Side-chain substitutions in a minibinder against a response regulator receiver domain

The target was a response regulator receiver domain-containing protein from Rhodobacterales.

Target sequence: MTDKATDLSALSGRRILVVEDEMLLAMELQMILEDEGCVVLGPVPDIPRALALVEGEALDAATLDMNLNGESSLRIAAALQERGIPFLVISGYSNRAATEPPLRDAPHLAKPVVSQTLLRRLAELF

Starting minibinder sequence: LEELFREAIRVIESESGRKRRKAAHVFRKFLEYFSKKPKGPGAREEFERNMRKFIAYLQKYLAQPQ

Folding the sequences together gives this model.
């Protein structure tokens, strides 16, 4: 193990928005992040609630599911980009090739989510 | 409905210390997640279905070492 793999201190205290419409994954993401010392905003399952938090809260980063109940999360990604808030896109295996900026250009993490990989990818945003 | 709430509480109360506090916190967040969902035909059945899934998930999570 290298110092990179174990040094997730950049995450402690960070305010992370979680946007995810799958209940169990949303709870899992929250637990992983809170265990690492993050403050989790949400989780929220849809575009209106996510946009309200992007506009109303101080955020350091976000995790953003690519699809929310069959609808693209592009509007949320655009709002995050406009605010200069970095984000990690969580995607199903087959969705990646059909996305548009800024969803296409953000870092992606494929499902299923592995906690160590999630934390490392999220820490790299800082 | 009420029986599922009692089952969730029973699962949480079967633990102590840090595990119990964490389980209670996660259950609260689960309830908050569903508090803002639209209410309509089938909403009660959907909530109950997800509550059963959540209880099973919580039991599995709490059974993990460390």
């Amino acid at each position: 193990m290298t110092d990179k793999a174990t040094d997730l201190s950049a995450l402690s205290g960070r305010r992370i928005l979680v946007v995810e419409d799958e209940m169990l994954l949303a709870m899992e993401l929250q637990m992983i992040l809170e265990d690492e010392g993050c403050v989790v905003l949400g989780p929220v399952p849809d575009i209106p609630r996510a946009l309200a938090l992007v506009e109303g809260e101080a955020l350091d980063a976000a995790t953003l599911d690519m699809n929310l109940n069959g609808e693209s999360s592009l509007r949320i990604a655009a709002a995050l980009q406009e605010r200069g808030i970095p984000f990690l896109v969580i995607s199903g295996y087959s969705n990646r090739a059909a996305t548009e900026p800024p969803l296409r250009d953000a870092p992606h993490l494929a499902k299923p989510v592995v906690s160590q990989t999630l934390l490392r990818r999220l820490a790299e945003l800082f | 409905l009420e029986e599922l709430f009692r089952e969730a509480i029973r699962v949480i109360e079967s633990e102590s210390g840090r595990k119990r506090r964490k389980a209670a916190h996660v259950f609260r967040k689960f309830l908050e997640y569903f508090s803002k969902k639209p209410k309509g035909p089938g909403a009660r059945e959907e909530f109950e279905r997800n509550m059963r899934k959540f209880i099973a998930y919580l039991q599995k999570y709490l059974a993990q070492p460390q």

All structures and outcomes described here are computed predictions, and none was tested by experiment.

The first variant carried K22A, in helix 2 of the binder. The starting sequence could not be placed reliably on the target, so K22 had no assignable contacts. The substitution was predicted to be deleterious, and lysine was kept. The variant had no dependable placement either, leaving the cause uncertain, although losing a positive charge may be unfavorable against so acidic a target.

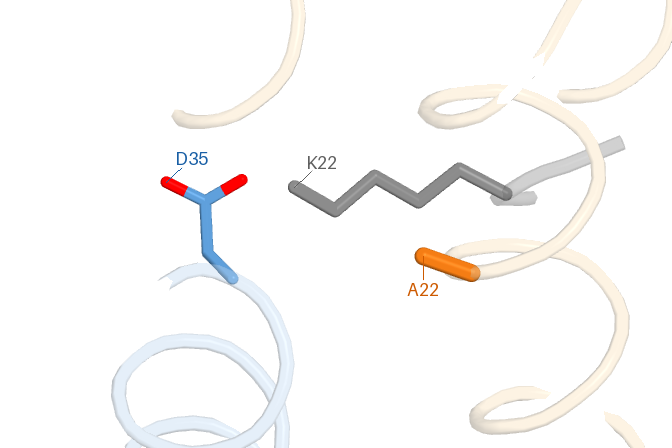
Binder substitution K22A is shown near target D35, with the old side chain in gray, the new one in orange and the target residue in blue. These views use one predicted model apiece and draw its polar contacts as dashes; only those that persist from model to model count as bonds in the text.

In helix 3, Y57V replaced a binder tyrosine whose partners were likewise unknown. This variant was predicted to bind worse than the parent sequence and was set aside. Its position on the target remained unresolved. Valine is short, branched at the beta carbon and a poor helix former, any of which might have contributed.

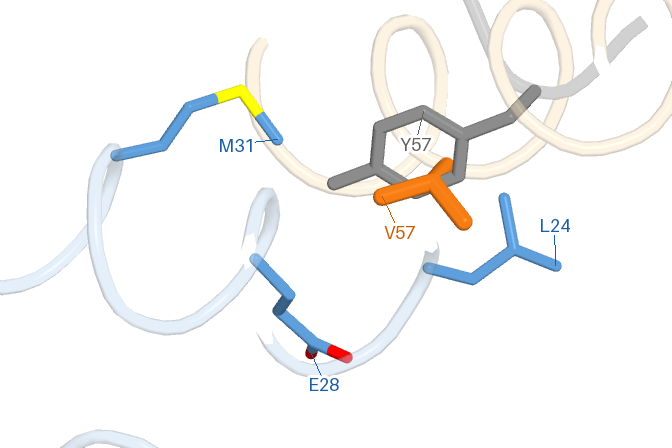
The binder's Y57V site is shown with target L24, E28 and M31.

F34W enlarged an aromatic residue in helix 2 of the binder, again one without defined contacts. The change was predicted to be neutral. W34 lay against target M23 in the model, but this contact apparently brought no net advantage, and phenylalanine stayed.

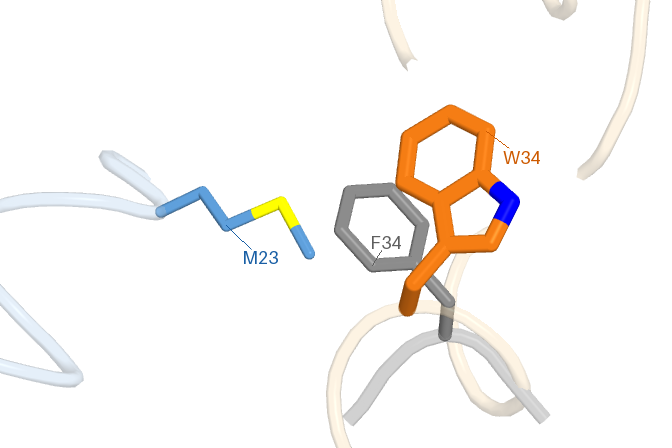
Binder substitution F34W appears beside target M23.

The next variant, V26L, lengthened a helix 2 side chain for which no target partner could yet be identified. It was expected to be a weaker binder than the parent sequence and was not kept. No reliable binding geometry emerged, so there were no contacts to explain the result.

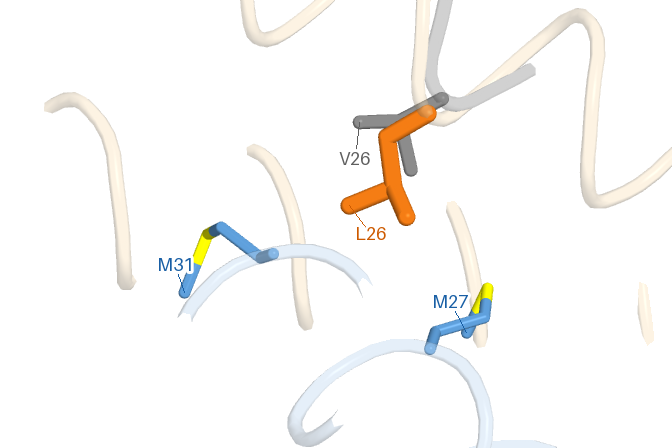
The binder's V26L site is drawn with target M27 and M31.

K53Q exchanged a lysine in helix 3, also without assignable contacts, for an uncharged amide. The substitution was predicted to be beneficial. The binder now took a defined position, with Q53 resting against target L24. Glutamine may be easier than a charged lysine to accommodate beside a hydrophobic side chain, while remaining polar enough for a partly exposed site. K53Q became part of the parent sequence.

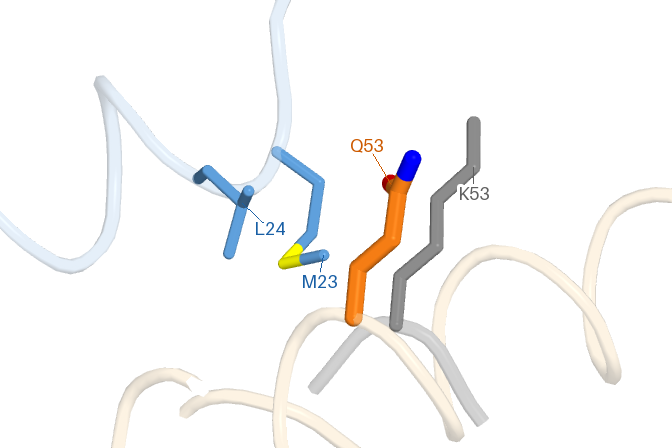
Binder substitution K53Q is shown with target M23 and L24.

K60R altered another helix 3 lysine, one that made no persistent contact with the target. Predicted binding was essentially unchanged. Arginine found no lasting partner either, as might be expected for an exchange that conserved charge outside the interface. The parent sequence retained K60.

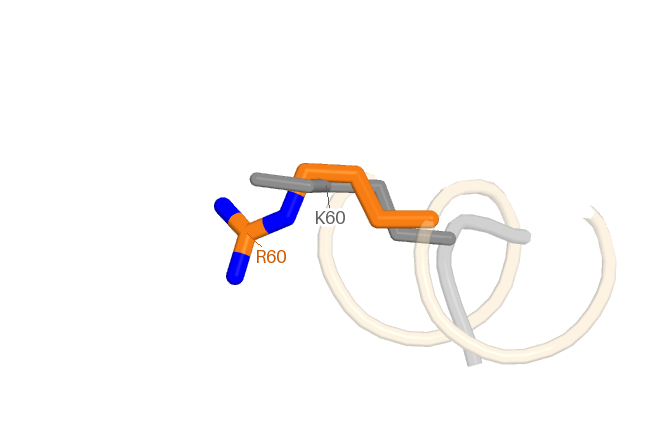
The binder's K60R site is shown, with no target residue near enough to be drawn.

In the parent sequence, binder V26 now lay against target M31, and V26I added one carbon to it. This substitution was predicted to be neutral. I26 kept the M31 contact, and binder H25 came to rest on target E34. Elsewhere, binder Q53 and F54 lost their packing against target L24 and M27, respectively, and binder Y61 lost its hydrogen bond to target D35. The gain and losses may have offset each other, and valine remained.

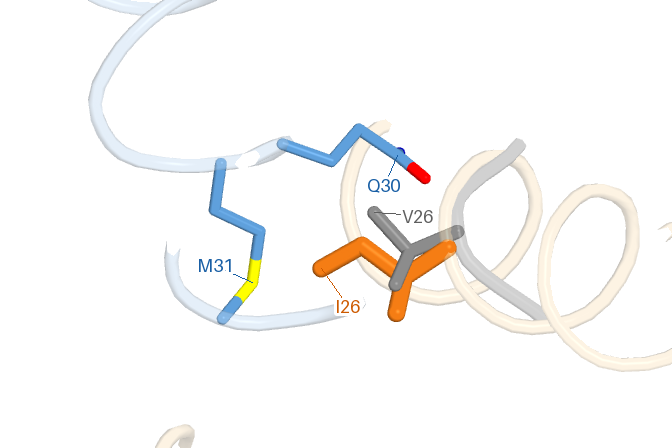
Binder substitution V26I appears with target Q30 and M31.

F30W placed a larger ring in helix 2, where binder F30 touched target M23. The variant was predicted to bind much more weakly and was discarded. It could no longer be positioned with confidence, which suggests that the space beside M23 accommodated a phenyl ring but not the bulkier indole.

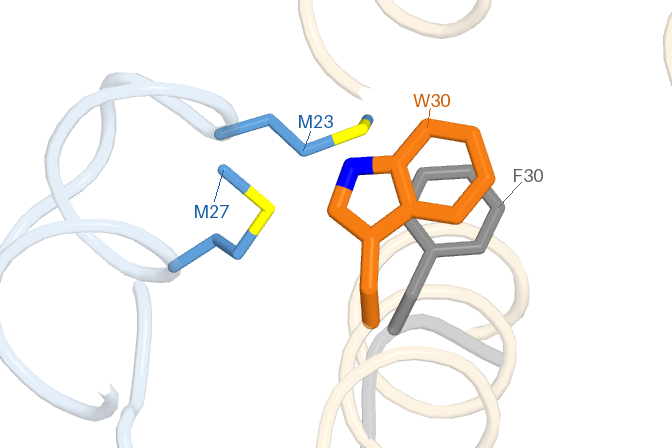
The binder's F30W site is shown with target M23 and M27.

Binder Y57 stretched across target L24, E28 and M31, and Y57L replaced its ring with a smaller aliphatic group. Binding was predicted to be worse, so tyrosine was retained. The variant had no reliable placement on the target. One reading is that the interface of this parent sequence depended on the broad surface of the tyrosine to hold helix 3 in position.

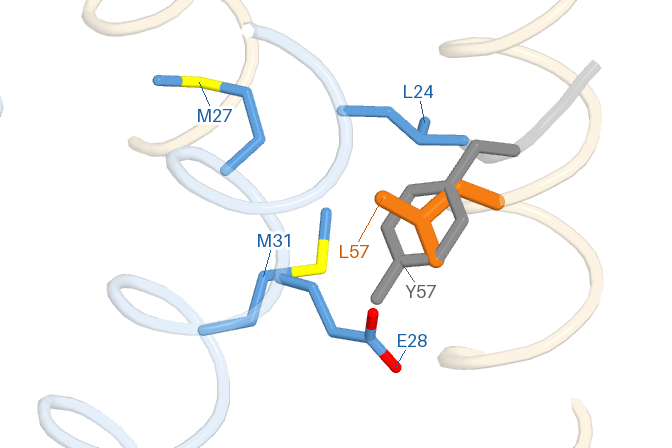
Binder substitution Y57L is drawn with target L24, M27, E28 and M31.

K29Q changed a helix 2 lysine that leaned on target Q30 and donated a hydrogen bond to the backbone of target G42. The substitution was predicted to be strongly deleterious and was not carried forward. The binder again lost its defined position. Glutamine is shorter and uncharged, and perhaps could not bridge the target helix and the neighboring loop as lysine did. The same exchange had been favorable at position 53, which shows how much its value depended on the surroundings.

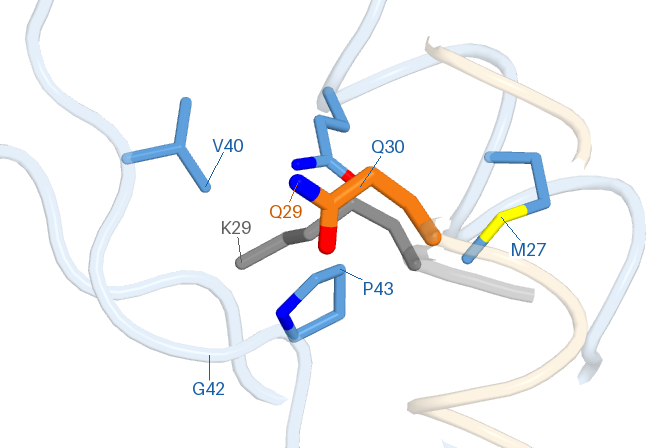
The binder's K29Q site is shown among target M27, Q30, V40, G42 and P43.

V26Y introduced a large aromatic side chain where binder V26 touched target M31. This variant was predicted to bind more tightly. Y26 preserved the M31 contact and added a hydrogen bond to target E34. Binder K37 also gained a hydrogen bond to the backbone of target D21, while binder K29 lost its bond to target G42. Tyrosine probably suited the site because it could both cover the methionine and offer a hydroxyl to a carboxylate, which valine, leucine and isoleucine cannot do. The parent sequence became V26Y+K53Q.

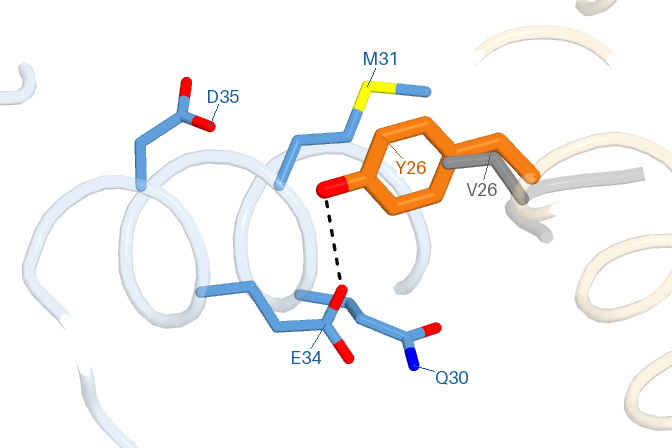
Binder substitution V26Y appears with target Q30, M31, E34 and D35.

At the end of helix 2, K36M replaced a lysine that lay against target P45 and R49 and hydrogen bonded to the backbone of target P43. Its own backbone also formed a hydrogen bond with R49. The variant was expected to be a much stronger binder. M36 gave up the P43 bond, kept the other interactions and reached target V44 as well. Farther away, binder Y26 gained packing against target E34, and binder Y61 against target D35. Methionine is long and flexible like lysine, but it can cover a nonpolar loop without the cost of removing water from a charge, which probably outweighed the lost bond. K36M joined the parent sequence.

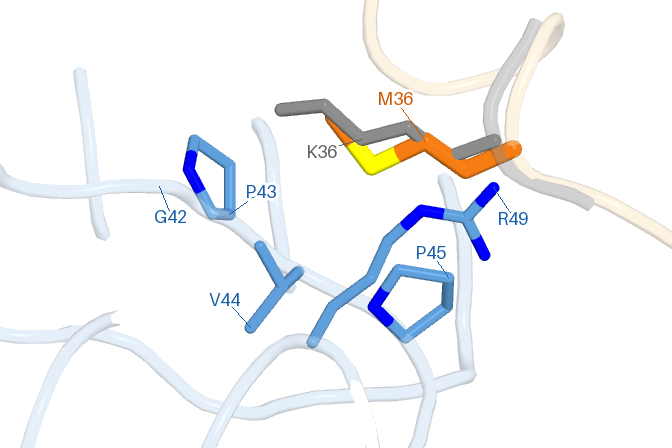
The binder's K36M site is shown with target G42, P43, V44, P45 and R49.

Y57L was then made in the V26Y+K36M+K53Q background, where binder Y57 still contacted target L24, E28 and M31. Here it was predicted to be beneficial, and it was carried forward. L57 kept those partners and added target M27, while binder H25 settled against target E34. The same substitution had been unfavorable before V26Y and K36M were present. Possibly, once helix 2 was better anchored, the ring was no longer needed to hold the binder in place and leucine could fit more closely between the methionines. Neither intervening substitution could be credited alone for the reversal.

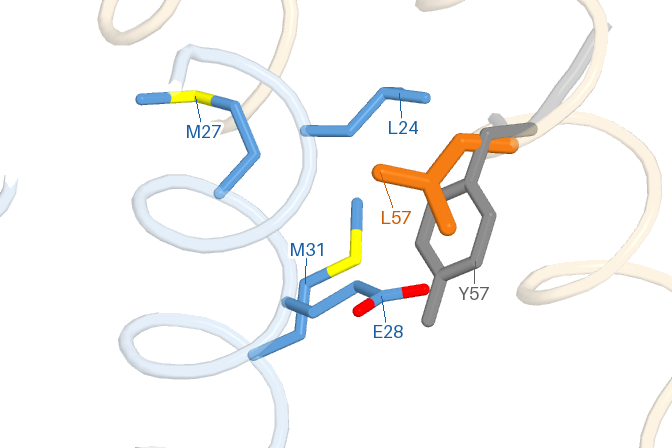
Binder substitution Y57L is shown facing target L24, M27, E28 and M31.

F30I exchanged the binder ring that touched target M23 for a beta-branched side chain. The variant was predicted to bind worse, and phenylalanine stayed. I30 contacted both M23 and M27 of the target, but binder L57 lost its contact with M27, so the new packing may only have displaced a more useful interaction. Together with F30W, this suggested that position 30 was sensitive to both size and shape.

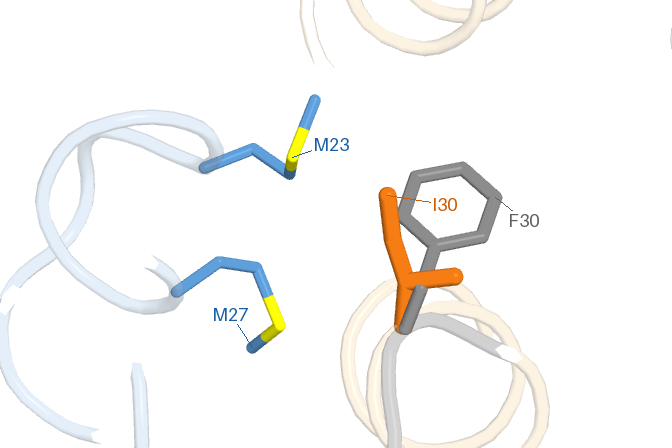
The binder's F30I site is drawn with target M23 and M27.

K60R was repeated in the current parent sequence, in which binder K60 still had no stable target partner. The predicted effect was again neutral. R60 likewise did not engage the target, consistent with this position contributing little to the interface, and the substitution was not adopted.

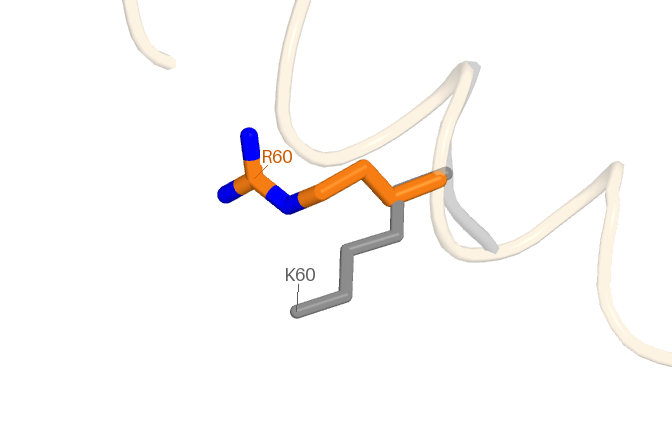
Binder substitution K60R appears without target residues, since none lies close enough to be drawn.

K37L changed a residue in the binder loop after helix 2, where lysine rested on target P45 and hydrogen bonded to the backbone of target D21. The variant was predicted to bind about as well as the parent sequence. L37 retained the P45 contact but could not form the hydrogen bond. Either that bond was worth little or the more hydrophobic side chain compensated for it. Lysine was kept.

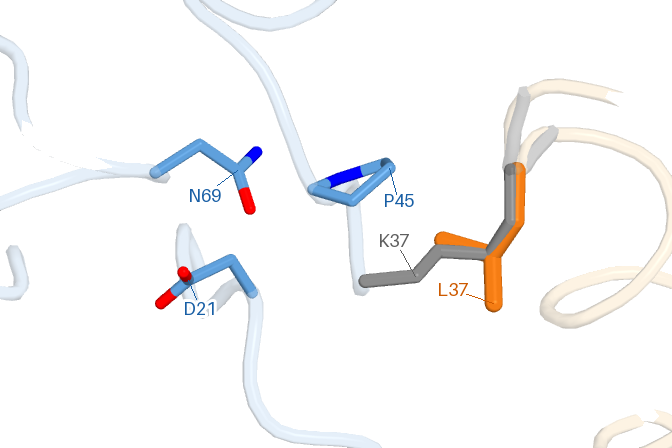
The binder's K37L site is shown with target D21, P45 and N69.

The best design overall was V26Y+K36M+K53Q+Y57L. It was predicted to bind far better than the starting sequence, and its interface was modelled with confidence.

Final minibinder sequence: LEELFREAIRVIESESGRKRRKAAHYFRKFLEYFSMKPKGPGAREEFERNMRQFIALLQKYLAQPQ

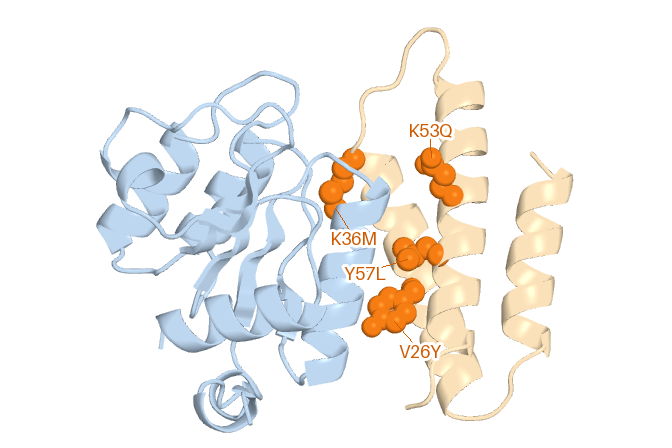
The whole final complex is shown with the target in pale blue, the binder in pale orange and the side chains of V26Y+K36M+K53Q+Y57L as orange spheres.

Taken together, the predictions favored a binder that covered the hydrophobic helical face formed by target M23, L24, M27 and M31. In the final model, binder F30, N50 and F54 lay against M23, with F54 also reaching M27. Binder Q53 met L24, L57 spanned the face from L24 to M31, and Y26 and Y61 covered M31. Binder Y33, which was never varied, linked this helix to the adjacent target loops, touching P43 and P45 and hydrogen bonding to the backbone of E20 and D21. At the acidic edge, binder H25 and Y26 hydrogen bonded to target E34, while target D35 formed a salt bridge with binder K22 and a hydrogen bond with binder Y61. That salt bridge may explain the predicted cost of K22A.

Among the binder residues compared, the predictions favored tyrosine at position 26 for combined packing and hydrogen bonding, phenylalanine at 30, methionine at 36 against the nonpolar target loop, and uncharged glutamine at 53. Leucine was preferred at 57 only in the background containing Y26 and M36. The exchanges at 34, 37 and 60 made little difference. The predictions argued against removing the lysines at 22 and 29, placing tryptophan or isoleucine at 30, and using leucine at 26 or a smaller residue at 57 in a poorly anchored binder. In general, they favored uncharged side chains over the target's nonpolar surfaces, with positive charges and hydrogen bond donors at its polar and acidic margins.